Interviewer: The target is an HTH luxR-type domain-containing protein from Alteromonadaceae: MTCKSGLTLMKNNDTNKFVDIVNAIGEPEFCHCLLAYFQHFIEFDSASAIHYRKDHVPELLYADLTPSEQTIFHARFLHGAYVASPAYQAYMQHAESGIYPWHTLMPEGFKDSQMYETYYRPSRIEDLLYLFVDCGELGYVQMSMGRYAPNPVFQEADIEEVNAVSDTIIGLFKKHMEMSQLKHTQQAQPLSSLVLDRVNALLDNFEPELLTKREQQIAKLVIMGHSSQSAADILCISPGTERVHRAKLYAKMNLRSNSELFSYFLEKLTQAGDEN

The starting design is a 93-residue minibinder: SREKAERILREAVELAKKSERGEISFEDYISKELKLVKKIKGDKELIQDFVDELWSDDDDDDDDDEKIRIKWMLQFSIIYAVVVNQEEEKLSS

Folding the sequences together gives this model.
């Protein structure tokens, strides 16, 4: 039986869960309270919330993940692999605040990609439902709710339930981020953000006297651990075209392998640090 | 030098496996990787040997997804450790 609307049958318990969200604005419990509220409307097995800011490494705001999922997520996803994720690409393309089913974010062939095989298939994630919150200069939040097999994928009715409250929740999330930012206005840059800044500064205009823009893009992706196939997918080119660009950049740099490109990068990274 | 790089790589692989299995926290994993980078700090030949071992195969083997994930973890851990080590040196000088 599908409820007509969450507001039609609102009870004291549902109202109390919503009030918990409001009372948690600016507090560490906010995401937990929000997800507890959502769990009255839809079923999900896992959740996380990531805060993206320009020129900062992503920050994990909330995680309800197994230890294995947390290890994979922290070690690879947050330190670089997130660039290839469909949700990050949507952020880079300026997706508006709202509810996004996973399938609307996936590029063609994503489930055949190395990114999917490495980070999604082992996690047994059957489906994801995202809440995107564009906080302007405070950055961008992507909250995800996941379902494991054998649970069915999110249905239209599930999405409608979340959509019914989404504008209000987005507004509360924006206020939460404002209040949280006021508490942290003088904090030093985290080391993980520094690492990404240093890597991006070195790769943003990588060997401009030698490489074309396309060759620079491919070099960056190889250095950050992407396969030829994954790089081709991200750049929306054929694998054959990617291999042509890769061969040209290697010839120009007198390199013979991905290993030599990574070693060149590490040497440059070391030299940049020694200069001041 | 190659023997030392192989020992360090085996230790780094075992740390990454422990982290992937959830046996140690992510923070503990990164802290221990920083200690490994300090063992190769300033030794360009050893760094090159370590990188060569990490990429010793252009591996198309779909049967070893764990190896691919470990490779990614080690790659970014090395980058992270290099930057953090340099920032620590700036503070101590």
């Amino acid at each position: 039986m599908t409820c007509k609307s969450g507001l039609t049958l609102m009870k004291n318990n549902d109202t109390n869960k919503f009030v918990d969200i409001v009372n948690a604005i600016g507090e560490p419990e906010f995401c937990h309270c929000l997800l507890a509220y959502f769990q009255h409307f839809i079923e999900f097995d896992s959740a996380s919330a990531i805060h993206y800011r320009k020129d900062h490494v992503p920050e994990l705001l909330y995680a309800d993940l197994t230890p294995s999922e947390q290890t994979i997520f922290h070690a690879r996803f947050l330190h670089g692999a997130y660039v290839a994720s469909p949700a990050y690409q949507a952020y880079m393309q300026h997706a508006e605040s709202g509810i996004y089913p996973w399938h609307t974010l996936m590029p063609e062939g994503f489930k055949d990609s190395q990114m999917y095989e490495t980070y999604y298939r082992p996690s047994r994630i059957e489906d994801l439902l995202y809440l995107f919150v564009d906080c302007g200069e405070l950055g961008y939040v992507q909250m995800s709710m996941g379902r494991y097999a054998p649970n069915p994928v999110f249905q239209e009715a599930d999405i409608e339930e979340v959509n019914a409250v989404s504008d209000t929740i987005i507004g509360l999330f924006k206020k939460h981020m404002e209040m949280s930012q006021l508490k942290h206005t003088q904090q030093a840059q985290p080391l993980s953000s520094l690492v990404l800044d240093r890597v991006n500064a070195l790769l943003d205009n990588f060997e401009p006297e030698l490489l074309t823009k396309r060759e620079q893009q491919i070099a960056k992706l190889v250095i950050m651990g992407h396969s030829s196939q994954s790089a081709a997918d991200i750049l929306c080119i054929s694998p054959g075209t990617e291999r042509v660009h890769r061969a040209k950049l290697y010839a120009k740099m007198n390199l013979r392998s991905n290993s030599e490109l990574f070693s060149y990068f590490l040497e440059k990274l070391t030299q940049a640090g020694d200069e001041n | 030098s190659r023997e030392k790089a192989e020992r360090i790589l085996r230790e780094a692989v075992e740390l990454a496996k422990k982290s992937e299995r959830g046996e140690i926290s992510f923070e503990d994993y990164i802290s221990k990787e920083l200690k490994l980078v300090k063992k190769i700090k300033g030794d360009k030949e050893l760094i090159q040997d370590f990188v060569d071992e990490l990429w010793s195969d252009d591996d198309d083997d779909d049967d070893d997804d764990e190896k691919i994930r470990i490779k990614w973890m080690l790659q970014f851990s090395i980058i992270y450790a290099v930057v953090v080590n340099q920032e620590e040196e700036k503070l101590s000088s």

How does it sit?

Designer: The binder's fourth helix lays Ile79, Tyr80 and Val83 against a hydrophobic surface formed by target Val195, Phe262, Phe265 and Leu269. Its third helix adds Val51 and Trp55 beside target Ser259 and Phe262. The structures, and every gain, loss or tie, are computed rather than measured.

Interviewer: What does Gln48Ala + Ile68Met + Leu74Phe do to the binder?

Designer: Gln48 hydrogen-bonds to target Ser263, Ile68 grazes target Gln114, and Leu74 has no consistent partner. The variant ranks lower. Its placement is uncertain, so the lost hydrogen bond is only one possible cause.

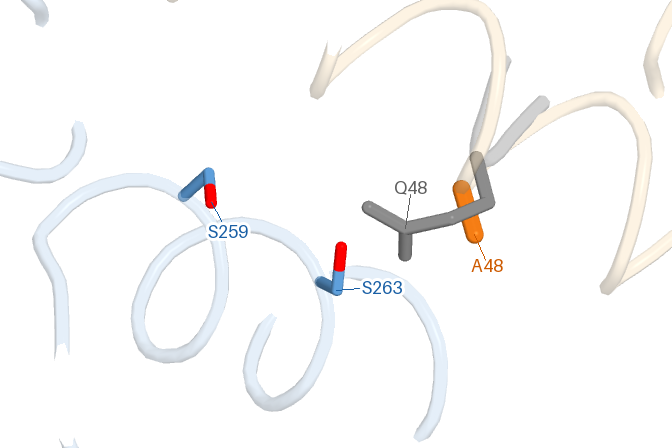
Gln48Ala near target Ser259 and Ser263, with old side chains gray, new ones orange and target residues blue. Only one of the repeated predictions is pictured each time, with dashes for its possible hydrogen bonds; the description keeps to bonds found in a majority of the models.

Interviewer: And Ile68Tyr + Arg69Tyr + Phe76Leu?

Designer: Arg69 rests against target Thr118, while Ile68 and Phe76 brush target Gln114 and His79, respectively. The predicted effect is negative. No reliable binding mode emerges to explain it.

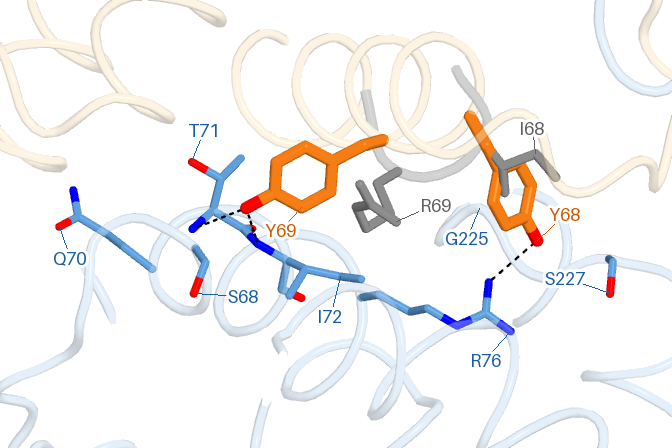
Arg69Tyr and Ile68Tyr near target Thr71, Ile72, Arg76 and Gly225.

Interviewer: What about Met73Gln + Ile79Phe + Lys90Glu?

Designer: Met73 touches target Thr71, Ile79 meets target Phe262 and Phe265, and Lys90 sits near the like-charged target Arg198. This ranks far worse, with no trustworthy pose. A ring at 79 may crowd the target's aromatics, though it isn't tested alone.

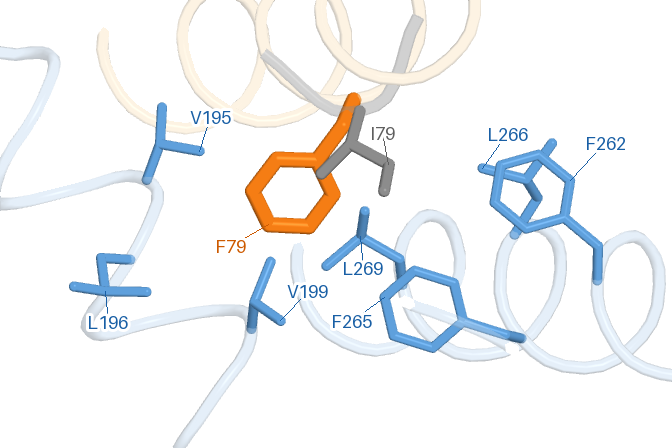
Ile79Phe, overlaid on the baseline pose, near target Val199, Phe262 and Phe265.

Interviewer: How does Phe76Asn + Ile79Ala fare?

Designer: These replace the light touch on target His79 and the packing against target Phe262 and Phe265. The pair is predicted to be damaging. The pose is unresolved, but both mutations remove nonpolar surface that this patch probably needs.

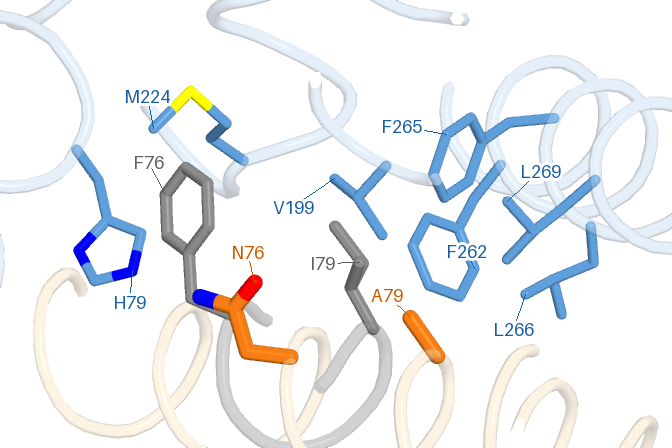
Ile79Ala and Phe76Asn near target His79, Phe262 and Phe265.

Interviewer: And Phe76Tyr + Ile79Leu?

Designer: The same contacts are at stake. This variant ranks higher and becomes the baseline. Tyr76 settles against target Ala75 and His79, while Leu79 keeps both phenylalanines and adds target Val199. Leucine branches farther from the backbone than isoleucine and may fit better, although either mutation could supply the gain.

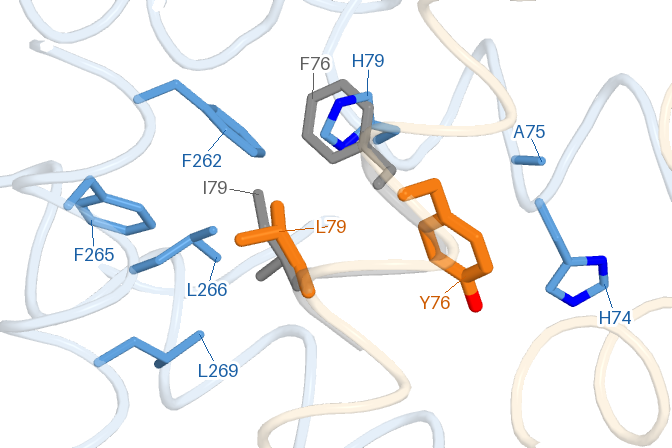
Ile79Leu and Phe76Tyr near target Ala75, His79, Phe262 and Phe265.

Interviewer: What happens with Lys41Val + Gln48Met + Gln86Glu?

Designer: Lys41, in a loop, has no regular partner. Gln48 hydrogen-bonds to target Ser263, and Gln86 to target Arg198 and the Thr270 backbone. The variant is predicted to bind more tightly, so all three mutations carry forward. Met48 lies against target Ser259 and Glu260, Glu86 forms a salt bridge with target Arg198, and Val41 stays off the interface. The pose also shifts, bringing binder Trp55 onto target Val222 and Gly225, so the benefit may be spread out.

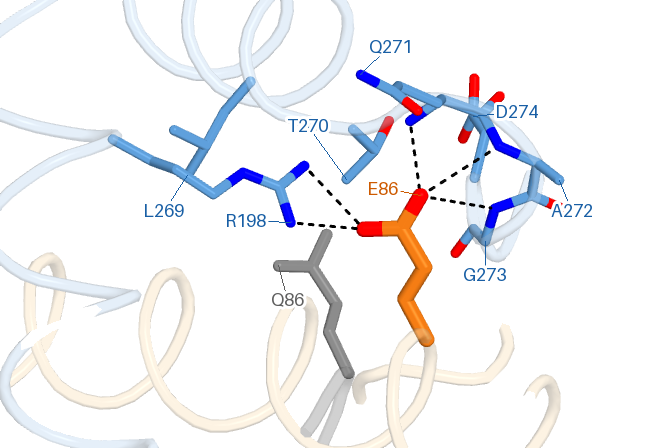
Gln86Glu near target Arg198, Thr270 and Gly273.

Interviewer: Then Glu20Lys + Ile68Val + Glu86Ala?

Designer: Glu20 touches target Thr71, Ile68 now meets target His226, and Glu86 holds that salt bridge. The combination is predicted to be tolerated, ranking about level, and the baseline stays. Val68 keeps its contact, while Lys20 and Ala86 lose theirs. The bridge therefore seems dispensable, at least in this combination.

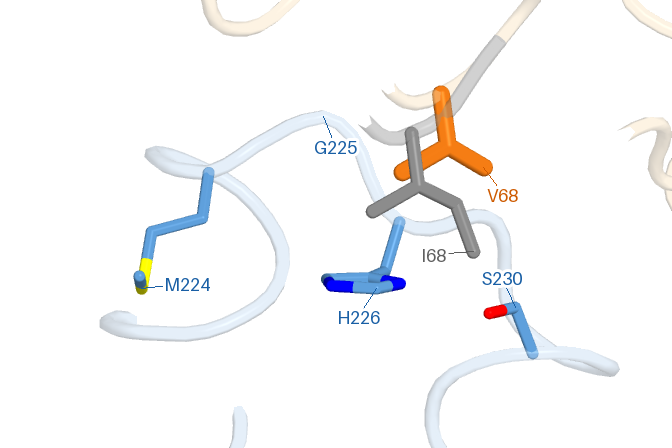
Ile68Val near target Gly225 and His226.

Interviewer: What of Gly42Arg + Ile68Phe?

Designer: Gly42 is a loop residue without a target partner, and Ile68 lies against target His226. The predicted effect is strongly negative, and the placement is doubtful. Phenylalanine could be too bulky there, or the loop could need glycine's flexibility.

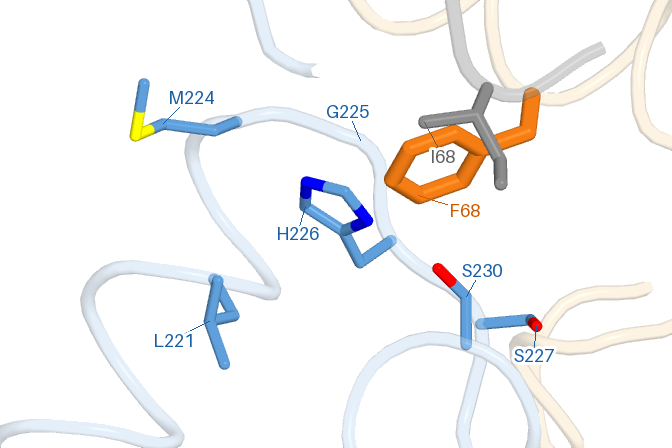
Ile68Phe, overlaid on the baseline pose, near target Met224, Gly225 and His226.

Interviewer: And Asp63Ile + Ile68Lys?

Designer: Asp63, in a loop, skims target Gln114 and Gln229, and Ile68 again starts on target His226. This ranks much lower, without a dependable pose. Putting a charge into a nonpolar contact may be costly, but the loop mutation could matter too.

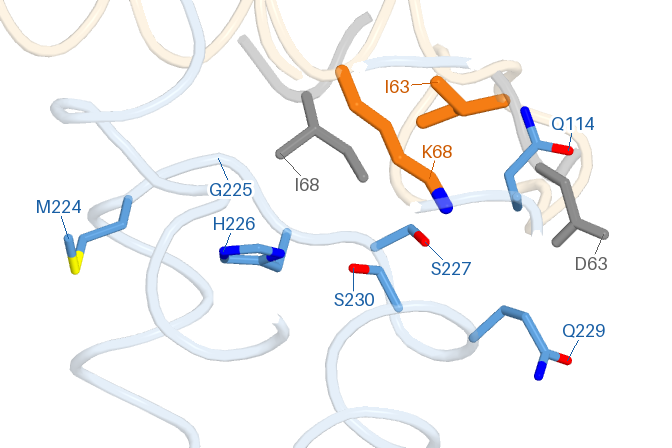
Ile68Lys and Asp63Ile, overlaid on the baseline pose, near target Gln114, His226 and Gln229.

Interviewer: How about Asp65Glu + Ile68Val + Leu79Val?

Designer: Asp65 hydrogen-bonds to target Thr118, Ile68 touches target His226, and Leu79 now spans target Phe262, Phe265, Leu266 and Leu269. The variant is predicted to bind far more weakly. The pose shifts, leaving Val79 with only target Phe262, Val68 without a partner, and Glu65 near the like-charged target Glu117. Since Ile68Val was tolerated in another combination, a short side chain at 79 and that repulsion are likelier causes.

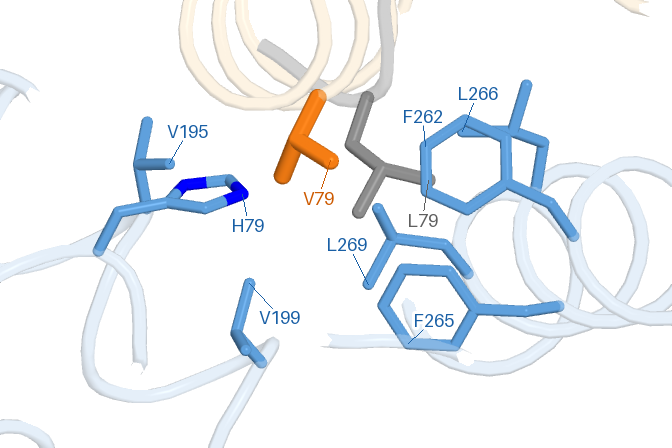
Leu79Val near target Phe262, Phe265, Leu266 and Leu269.

Interviewer: What does Lys44Ser + Asp52Ala + Leu79Met do?

Designer: Lys44 forms a salt bridge with target Glu267, Asp52 hydrogen-bonds to target Ser259, and Leu79 occupies the hydrophobic patch. The set is predicted to be very damaging. Met79 still reaches target Val199, Phe262, Phe265 and Leu269, but both polar links vanish and binder Met48 loses its packing. The third helix probably loses its anchoring, though methionine at 79 may contribute.

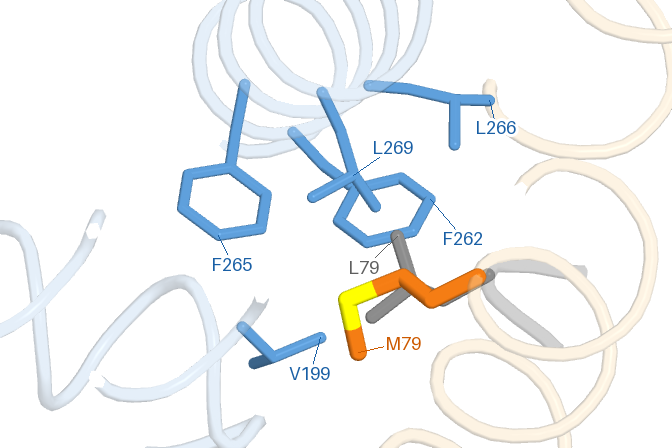
Leu79Met near target Val199, Phe262, Phe265 and Leu269.

Interviewer: And Val51Ala + Val82Ile + Asn85Phe?

Designer: Val51 sits against target Ser259 and Phe262, Val82 against target Leu266, and Asn85 has no stable contact. It ranks far worse. Shrinking one packed valine and enlarging another might spoil the fit, but the pose is too uncertain to tell.

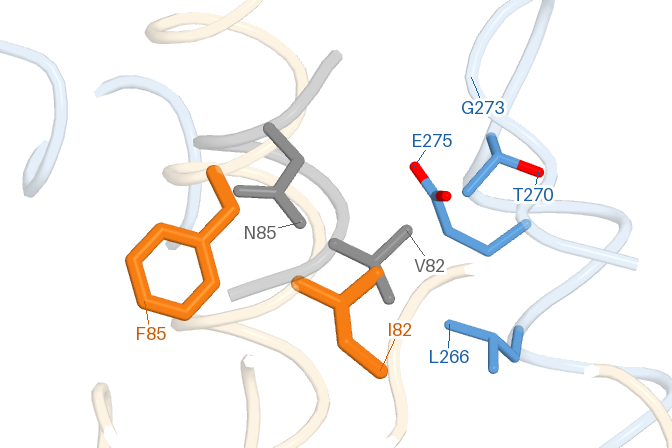
Val82Ile and Asn85Phe, overlaid on the baseline pose, near target Leu266, Thr270 and Gly273.

Interviewer: What about Gln75Arg + Leu79Met?

Designer: Gln75 hydrogen-bonds to the backbone of target Ile223 and touches target Phe262, which Leu79 also covers. Predicted binding is much weaker. Arg75 lies against target Gly225 and Phe262 without that hydrogen bond, a plausible cost. Met79 again makes broad contact while binder Met48 loses its packing, so methionine at 79 remains a suspect.

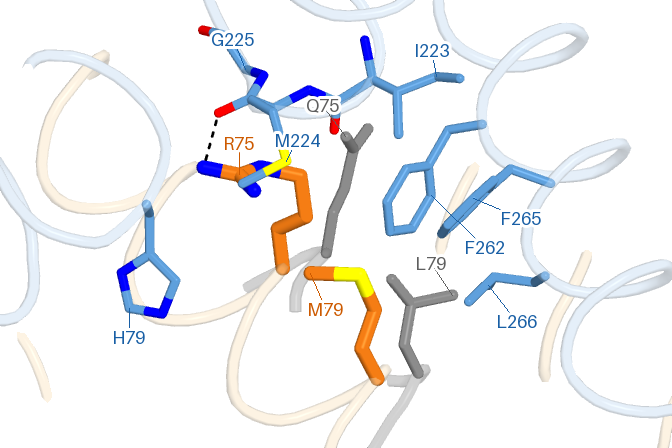
Leu79Met and Gln75Arg near target Ile223, Gly225 and Phe262.

Interviewer: Then Lys71Ser + Ile78Glu + Glu86Ala?

Designer: Lys71 hydrogen-bonds to the backbone of target Gly225, Ile78 touches target Phe262, and Glu86 pairs with target Arg198. The variant ranks far lower and has no convincing placement. Glu86Ala appeared in a tolerated set, which points toward the lost backbone bond or the new charge beside an aromatic ring.

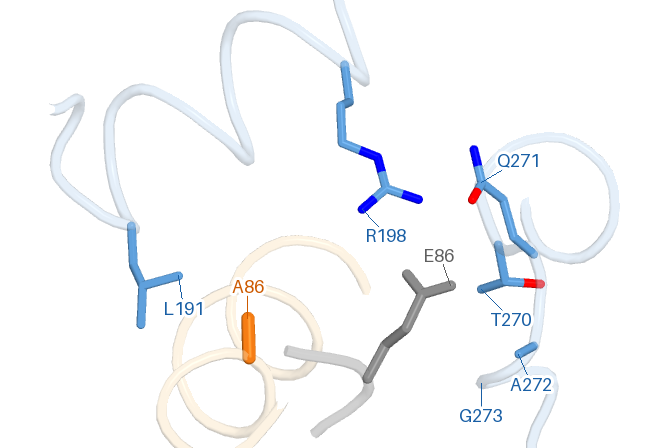
Glu86Ala, overlaid on the baseline pose, near target Arg198 and Thr270.

Interviewer: And Leu34Val + Lys39Glu + Arg69Gln?

Designer: Leu34 and Lys39, on the second helix, make no lasting target contact. Arg69 touches target Tyr119 and Arg76, the latter sharing its positive charge. The set is predicted to be highly advantageous and becomes the baseline. Gln69 nestles against target His74 and Ala75 and hydrogen-bonds to target His79, while binder Asp60 gains a backbone hydrogen bond with target Gln229. Trading repulsion for a well-placed amide plausibly helps. Val34 and Glu39 remain off the interface, but could act through the binder's fold.

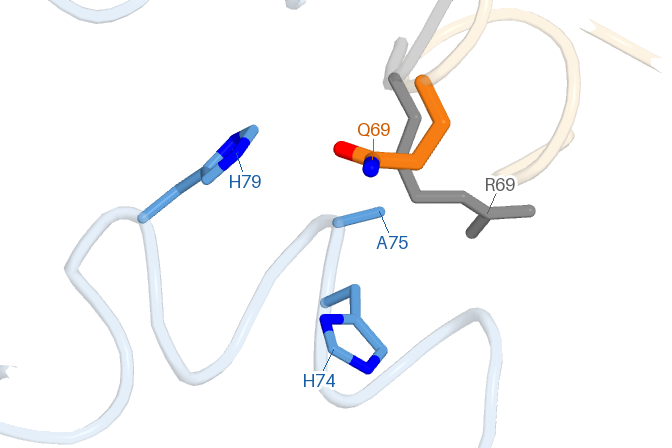
Arg69Gln, with the old binder overlaid on the new pose, near target His74, Ala75 and His79.

Interviewer: Which design comes out best overall?

Designer: That one, which ranks far higher than the start and has a confidently predicted interface. It carries Leu34Val + Lys39Glu + Lys41Val + Gln48Met + Arg69Gln + Phe76Tyr + Ile79Leu + Gln86Glu.

Its sequence is: SREKAERILREAVELAKKSERGEISFEDYISKEVKLVKEIVGDKELIMDFVDELWSDDDDDDDDDEKIQIKWMLQYSILYAVVVNEEEEKLSS

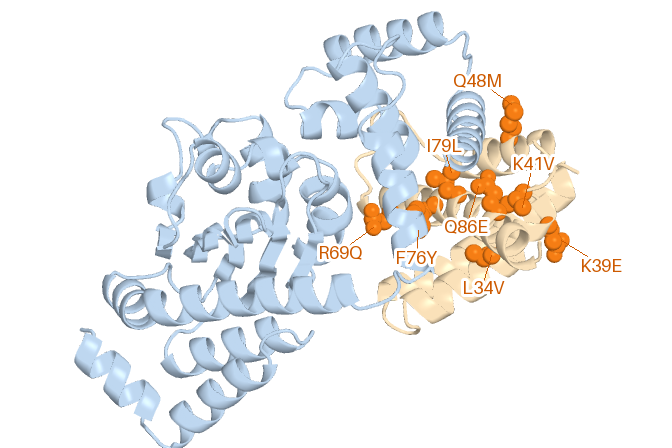
The whole final complex, with the target pale blue, the binder pale orange and side chains differing from the start as orange spheres.

Interviewer: What does this target want from a binder?

Designer: The predictions favor a closely fitted hydrophobic core. Binder Leu79 covers target Val199, Phe262, Phe265, Leu266 and Leu269, and Tyr76 ends up against target Val195, Leu196 and Val199. Binder Met48, Val51, Trp55, Ile78, Val82 and Val83 extend the nonpolar face, with a modest aliphatic side chain at 68 against target His226.

Around that core, they favor hydrogen bonds from binder Lys71 and Gln75 to the target backbone, from binder Asp52 to target Ser259, and from a neutral amide at 69 to target His79. Binder Lys44 complements target Glu267, and acidic side chains at 65 and 87 pair with target Arg76 and Arg198, while the one at 86 seems optional.

They disfavor smaller, aromatic or methionine replacements at 79, bulk or charge at 68, charge at 78, positive charge beside target Arg76, and loss of the polar anchors at 44, 52, 71 and 75. Every variant combines mutations, so each single-position preference is an inference.